The starting design is a 118-residue nanobody (VHH) against a nuclear transport factor 2 family protein from Eubacteriales.

Target sequence: MDFRNTLELHLDSMKNKNLNKFISTVRLEDIILIMPNGTLIREKDKFLELHRSWFEDNDWSLNYEIINIEEASEMAYALININYNDCDEKGNIIKMNYFLNLIFRKYEGMWLLIYDQNTIYK

Starting design: EVQLVESGGGLVQPGGSLRLSCAASGFTVSAYTMSWVRQAPGKGLEWIGRIEVDGDIAYNPSLKSLVTISRDNSKNTLYLQMNSLRAEDTATYYCARGGFLGYEIKYWGQGTTVTVSS

The predicted pose of the binder on its target:
Amino acid sequence: MDFRNTLELHLDSMKNKNLNKFISTVRLEDIILIMPNGTLIREKDKFLELHRSWFEDNDWSLNYEIINIEEASEMAYALININYNDCDEKGNIIKMNYFLNLIFRKYEGMWLLIYDQNTIYK
Amino acid sequence: EVQLVESGGGLVQPGGSLRLSCAASGFTVSAYTMSWVRQAPGKGLEWIGRIEVDGDIAYNPSLKSLVTISRDNSKNTLYLQMNSLRAEDTATYYCARGGFLGYEIKYWGQGTTVTVSS
Repeated sequence: MDFRNTLELHLDSMKNKNLNKFISTVRLEDIILIMPNGTLIREKDKFLELHRSWFEDNDWSLNYEIINIEEASEMAYALININYNDCDEKGNIIKMNYFLNLIFRKYEGMWLLIYDQNTIYK
Repeated sequence: EVQLVESGGGLVQPGGSLRLSCAASGFTVSAYTMSWVRQAPGKGLEWIGRIEVDGDIAYNPSLKSLVTISRDNSKNTLYLQMNSLRAEDTATYYCARGGFLGYEIKYWGQGTTVTVSS
């Protein structure tokens, strides 16, 4: 699968909350996640727990727009704009805009995510 | 299923102390940002403080001298120690867990009521 199709699978699986498809695009042994609040996650089990809990939550939705892509032979990055909508258990509205910076590396012909940084903006 | 159950509320005299507990189930407390929030009768929500995954704690500056947040990972429980209580500290106290963004308060307990009265 080429990089563009892998990137779209990753983003669409996030939007559709399909954990298995989402994880299929991730290099779990090497993944680095920086959460929107700045928390650094380097452990596979914490990465999985966070996304499992997040994807089981039916209240939120997001839209994404790819801002930029740069692809080299063995590494690629994408910068994505995210518009996130949610609510808490009390019904309060949560809206957040953030940039998603994703870095993929090619492993035996497959593009796998190794770096996921989230940055809140205004 | 994410559940948060607060306990330890009740009637306490001015100047007294009280420790609130928040028992968590369906997730590991050390894997998420955990918060305490309160609501006085007829008032809005007031953020008390949070403990982060790495153990870093931030407090509302107006309450910092009165409260201490801690967690016991072996019991999957969050605590709020309150000292030198005043009538204005009368409120329902909520335990809360963040979501994926980490800044949001996403999951709420049912609350435990503290009444400071002579």

Numbering is sequential along each chain, not by an antibody scheme. All structures and outcomes are computed rather than measured, so the predicted effects on binding may not hold.

The binder sits mainly on its CDR3 loop. Its Phe100, Leu101 and Tyr103 cover a largely hydrophobic target patch that includes Pro36, Trp54, Tyr84, Met96, Tyr98 and Ile120, while its Lys106 forms salt bridges with target Asp57, Asp59 and Asp86. In CDR1, Tyr32 rests on a target helix at Glu49 and Leu50, and in CDR2, Val53 meets target Thr39.

## Trial 1: E52D/Y103F

E52D/Y103F ranks better than the starting design and becomes the incumbent. Binder Phe103 keeps the tyrosine's contacts with target Asn37 and Ile120 and adds Pro36 and Met96, a nonpolar setting that may favor losing the hydroxyl. In CDR2, the shorter Asp52 gives up a marginal contact with target Asn37. Neither mutation is tested alone.

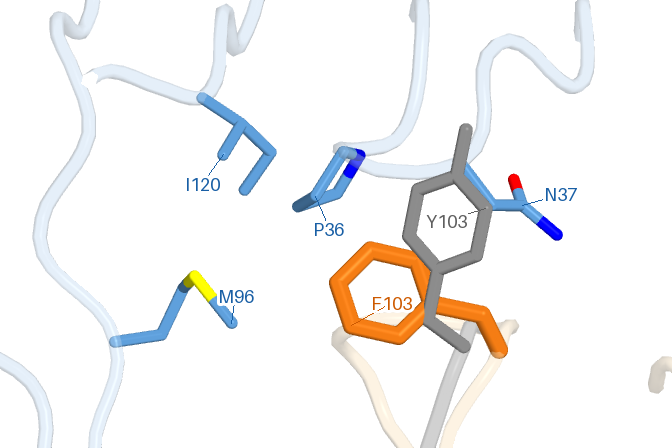
Y103F, with the old side chain in gray, the new one in orange, and target Pro36, Asn37, Met96 and Ile120 in blue. Throughout, dashed lines are the polar contacts of just the one model drawn; some don't hold up in repeat predictions, and the text doesn't count them.

## Trial 2: Y32W/I57T

Y32W/I57T outperforms the incumbent in silico and is carried forward. Binder Tyr32 hydrogen-bonds to target Glu49 and Ser53, whereas Trp32 lies against target Leu50, Ser53 and Trp54. Binder position 57 makes no lasting contact in either form, so the broader ring is the likelier cause, though it is not isolated.

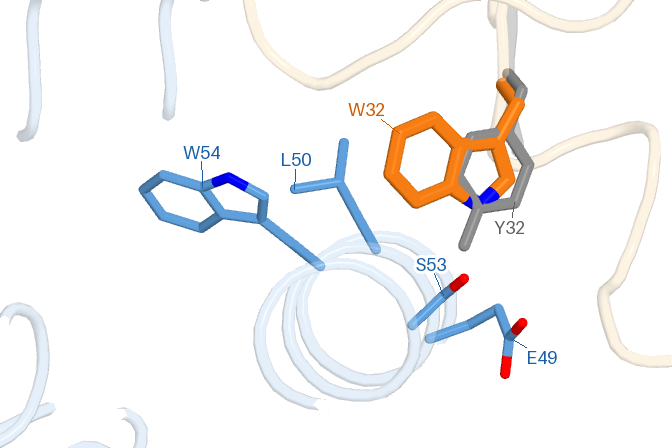
Y32W beside target Glu49, Leu50, Ser53 and Trp54.

## Trial 3: L101F/F103E

L101F/F103E ranks far worse than the incumbent. Binder Phe101 reaches target Trp54 but loses the leucine's backbone hydrogen bond to target Asn37, and binder Glu103 loses target Pro36 and Ile120. Extra bulk may displace the loop, and a carboxylate probably suits this nonpolar surface poorly.

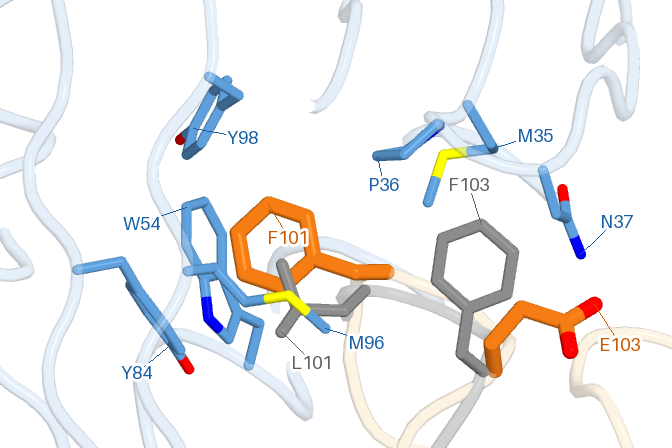
L101F/F103E among target residues including Pro36, Asn37, Trp54 and Ile120.

## Trial 4: G102S

G102S is predicted to be very harmful. The backbone of binder Gly102 hydrogen-bonds to target Asn37, while serine loses this bond and only grazes target Ile94 and Met96. The loop may need a backbone conformation that glycine adopts most easily.

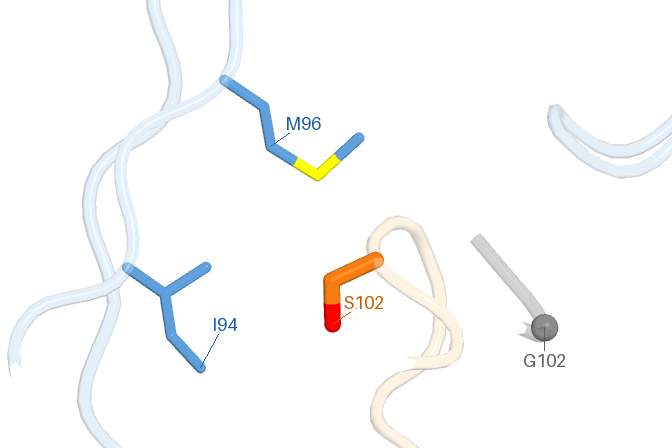
G102S near target Ile94 and Met96, with the old binder superposed on the new pose.

## Trial 5: D56N

With D56N, the design ranks about the same, and the incumbent stays. Neither side chain at this CDR2 position holds a contact with the target, which may explain why removing the charge matters little.

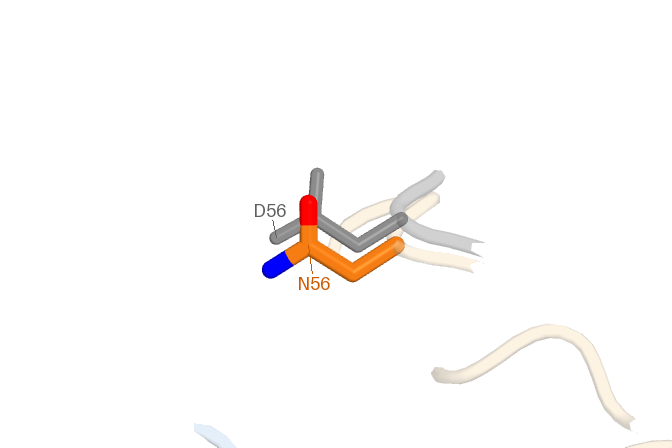
D56N, with no target residue near enough to draw.

## Trial 6: F27E/R97A

F27E/R97A underperforms in silico by a wide margin. Binder Ala97 cannot make the arginine's hydrogen bond to target Ser53, and binder Glu27 loses the phenylalanine's faint contact with the same helix. Nearby, binder Gly26 and Thr28 lose backbone bonds to target Arg52 and Glu49, suggesting that one or both mutations unsettle CDR1.

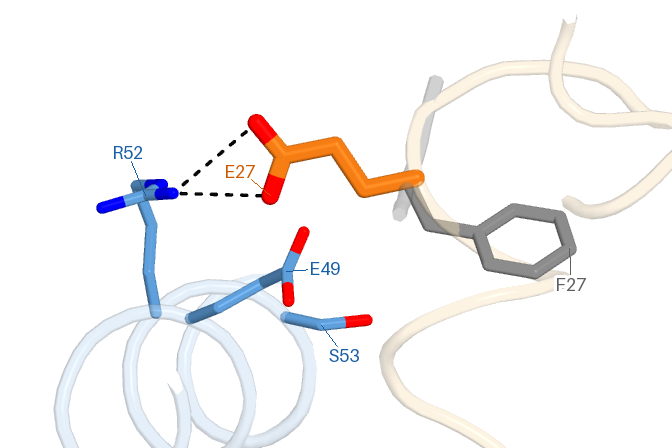
F27E with target Glu49, Arg52 and Ser53.

## Trial 7: W32Y/F103E

The pair W32Y/F103E ranks far worse. Binder Tyr32 bonds to target Glu49 again but gives up the tryptophan's packing along the helix, while binder Glu103 retains only target Asn37. The polar contact apparently cannot offset the nonpolar contact lost at both sites.

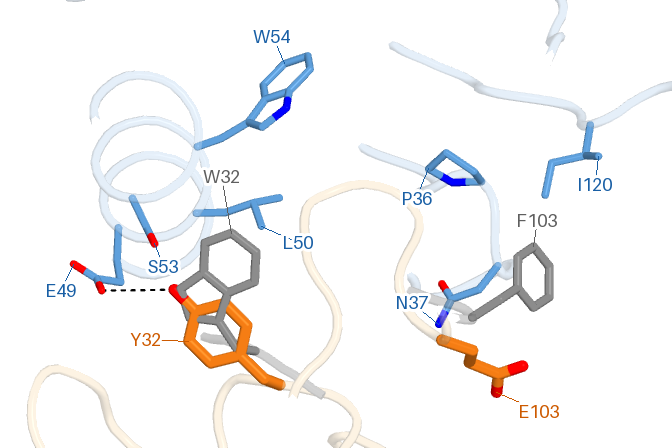
W32Y/F103E with target residues including Asn37, Glu49, Trp54 and Ile120.

## Trial 8: R97N/G99N

R97N/G99N is predicted to be severely harmful. In the incumbent, binder Arg97 bonds to target Ser53 and binder Gly99 brushes target Met35. The variant cannot be placed reliably on the target, so no new contacts are available to explain the result.

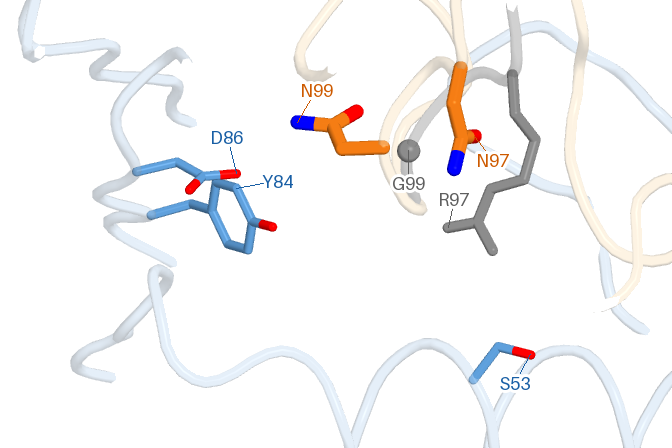
R97N/G99N with target Ser53, Tyr84 and Asp86.

## Trial 9: R97Y/K106V

With R97Y/K106V, the design ranks far worse. The mutations remove binder Arg97, which bonds to target Ser53, and binder Lys106, which pairs with target Asp57 and Asp86. Losing two positive charges near an acidic surface is a plausible cause, although the variant's pose is too uncertain to interpret.

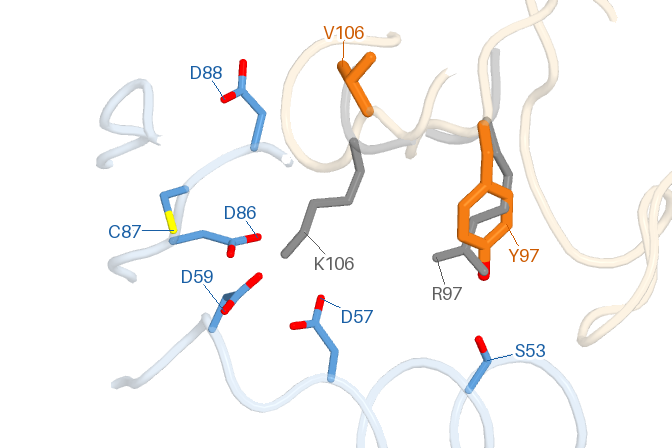
R97Y/K106V superposed on the earlier pose, near target Ser53, Asp57, Asp59 and Asp86.

## Trial 10: T28Y/G102N

T28Y/G102N underperforms the incumbent in silico. Binder Tyr28 engages target Glu49 just as threonine does. The backbones of binder residues 101 and 102, however, both lose their hydrogen bonds to target Asn37, which points tentatively to the glycine replacement.

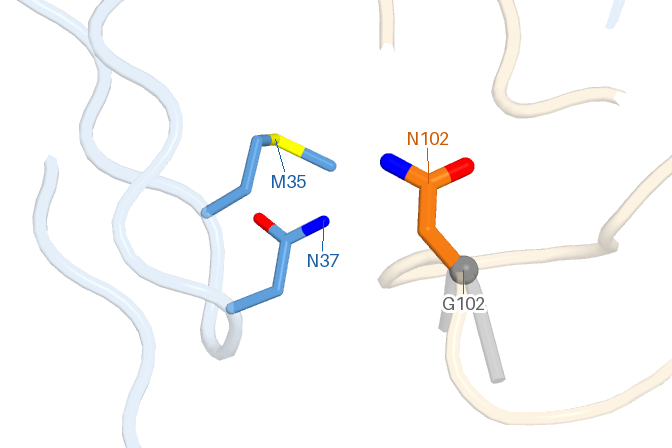
G102N beside target Met35 and Asn37.

## Trial 11: I105K

I105K ranks far worse. Binder Ile105 makes only glancing contact with target Asp88, and the lysine variant has no dependable pose, so the contacts leave the result unexplained. One possibility is that isoleucine supports the fold of CDR3.

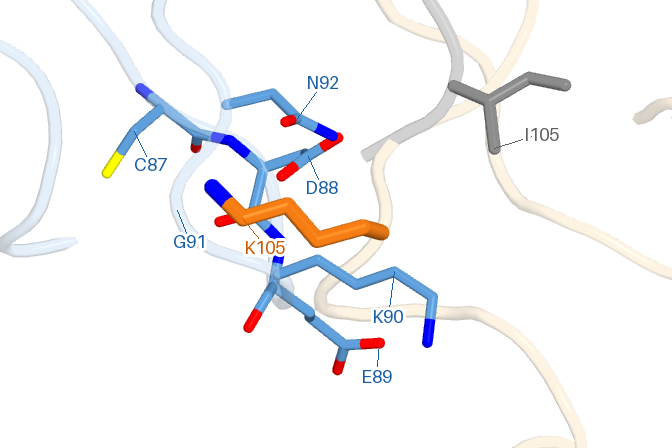
I105K superposed on the earlier pose, near target Cys87 through Asn92.

## Trial 12: G102A

G102A is predicted to be harmful. Binder Ala102 touches target Asn37, but the backbone bonds from binder residues 101 and 102 to that residue disappear. Serine, asparagine and alanine all lose the glycine's bond, suggesting that even a small side chain distorts the loop.

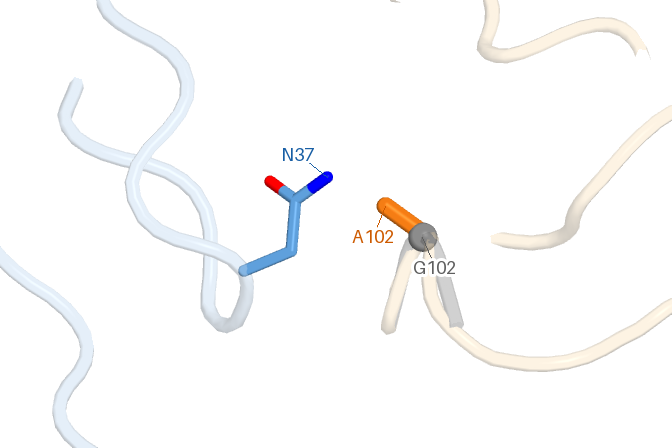
G102A next to target Asn37.

## Trial 13: D54N

D54N outperforms the incumbent in silico and is retained. In CDR2, Asp54 has no stable contact, whereas Asn54 hydrogen-bonds to the backbone of target Leu40. An amide can donate a hydrogen bond where a carboxylate cannot, which probably explains the gain. Binder Trp32 also replaces binder Arg97 as the hydrogen-bond partner of target Ser53.

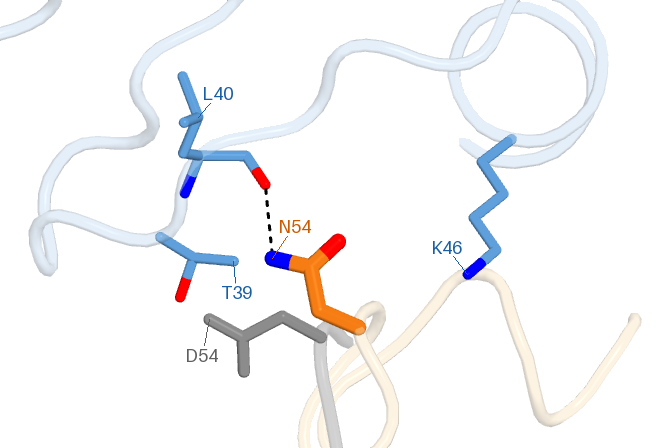
D54N with target Thr39, Leu40 and Lys46.

## Trial 14: T33A/F103E

T33A/F103E ranks worse. Binder Ala33 loses a marginal contact with target Asn37, and binder Glu103 leaves target Ile120 and scarcely reaches Asn37. Every variant carrying F103E has underperformed, consistent with a nonpolar preference here, although it always comes with another mutation.

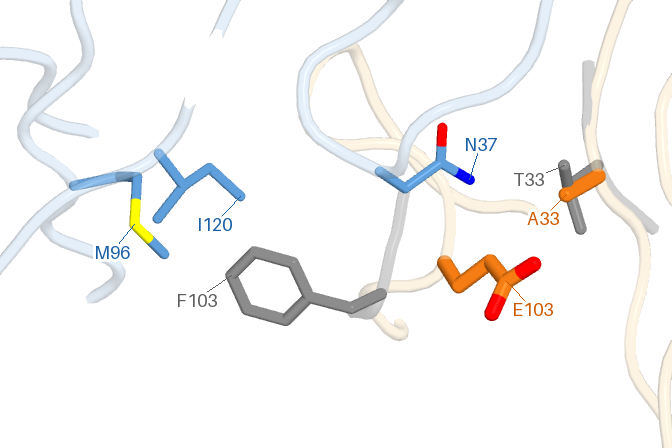
T33A/F103E with target Asn37, Met96 and Ile120.

## Trial 15: G98L

G98L is predicted to be helpful and joins the incumbent. Neither glycine nor leucine at this CDR3 position keeps a contact with the target, although binder Lys106 regains packing against target Cys87. Direct contacts do not explain the gain; leucine may steady the loop from within.

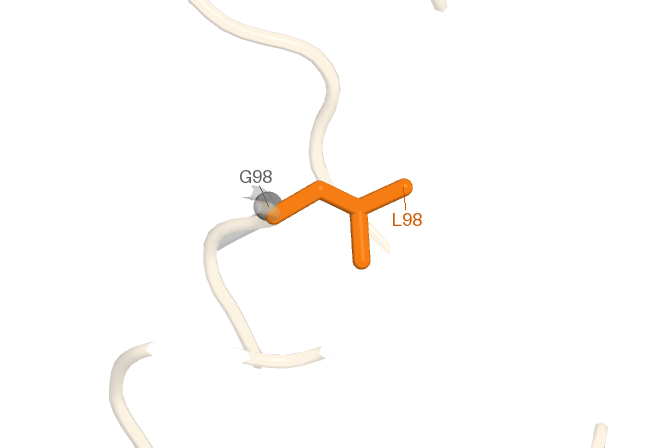
G98L, with no target residue close enough to show.

## Trial 16: V53W

V53W underperforms in silico. Binder Val53 lies against target Thr39, Ile41 and Lys46, and tryptophan adds target Glu43 and Leu40, bonding to the latter's backbone. Yet its own backbone bond to target Lys46 is lost, as is the bond from binder Asn54 to target Leu40. The larger ring may disturb a better-fitting arrangement.

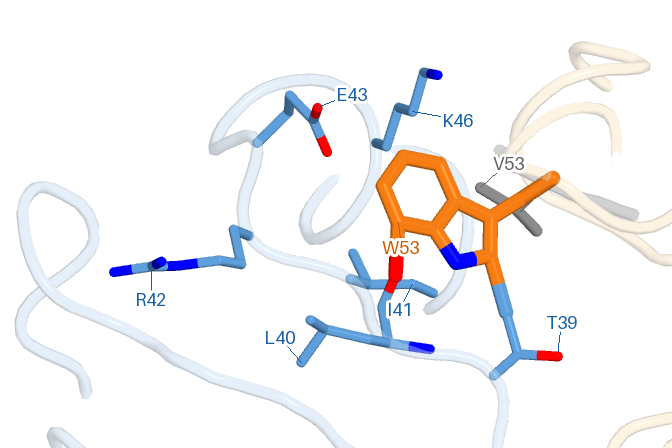
V53W with target Thr39 through Glu43 and Lys46.

## Trial 17: K106Y

K106Y ranks far worse than the incumbent. Binder Tyr106 keeps the backbone bond to target Glu89 and rests against target Asp86 and Ile94, but loses the salt bridges to target Asp57, Asp59 and Asp86. This cluster appears to need a cation at that spot, even though binder Arg97 now pairs with target Asp57.

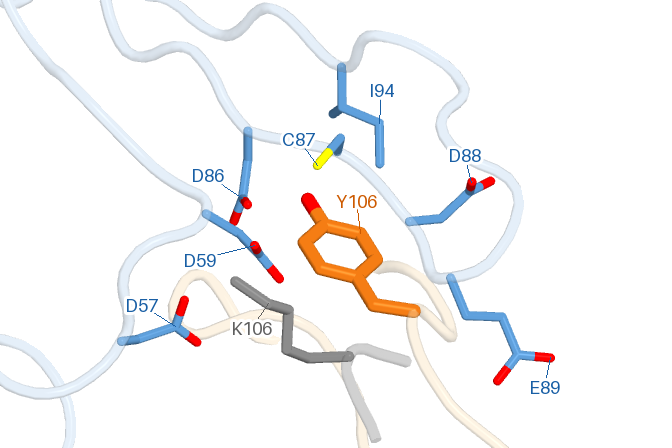
K106Y among target residues including Asp57, Asp59, Asp86, Glu89 and Ile94.

## The design and its interface

The best design, from trial 15, carries Y32W/E52D/D54N/I57T/G98L/Y103F. It ranks far better than the start, and its interface is predicted with confidence.

Final design: EVQLVESGGGLVQPGGSLRLSCAASGFTVSAWTMSWVRQAPGKGLEWIGRIDVNGDTAYNPSLKSLVTISRDNSKNTLYLQMNSLRAEDTATYYCARLGFLGFEIKYWGQGTTVTVSS

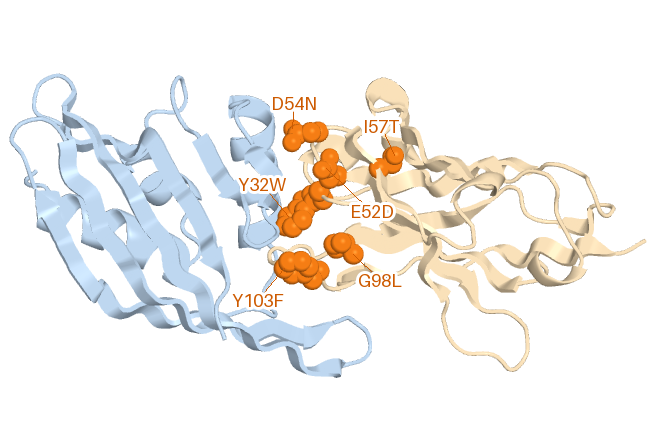
The final complex, with the target in pale blue, the binder in pale orange and side chains that differ from the start as orange spheres.

The predictions favor a nonpolar CDR3 tip, with binder Phe100, Leu101 and Phe103 covering the target patch around Pro36, Tyr84, Tyr98 and Ile120. They favor glycine at binder position 102, preserving the backbone bonds to target Asn37, and lysine at 106, facing the target's aspartate cluster. Around this core, they prefer a broad aromatic at binder position 32 against the helix, a compact hydrophobic residue at 53, a neutral hydrogen-bond donor at 54 and leucine over glycine at 98.

The predictions disfavor a side chain at binder position 102, a bulky ring at 53, lysine at 105 and loss of the charge at 106. On the weaker evidence of paired mutations, they also disfavor glutamate at 103 and replacing binder Arg97. Added contact is not enough in these models when it costs backbone hydrogen bonds.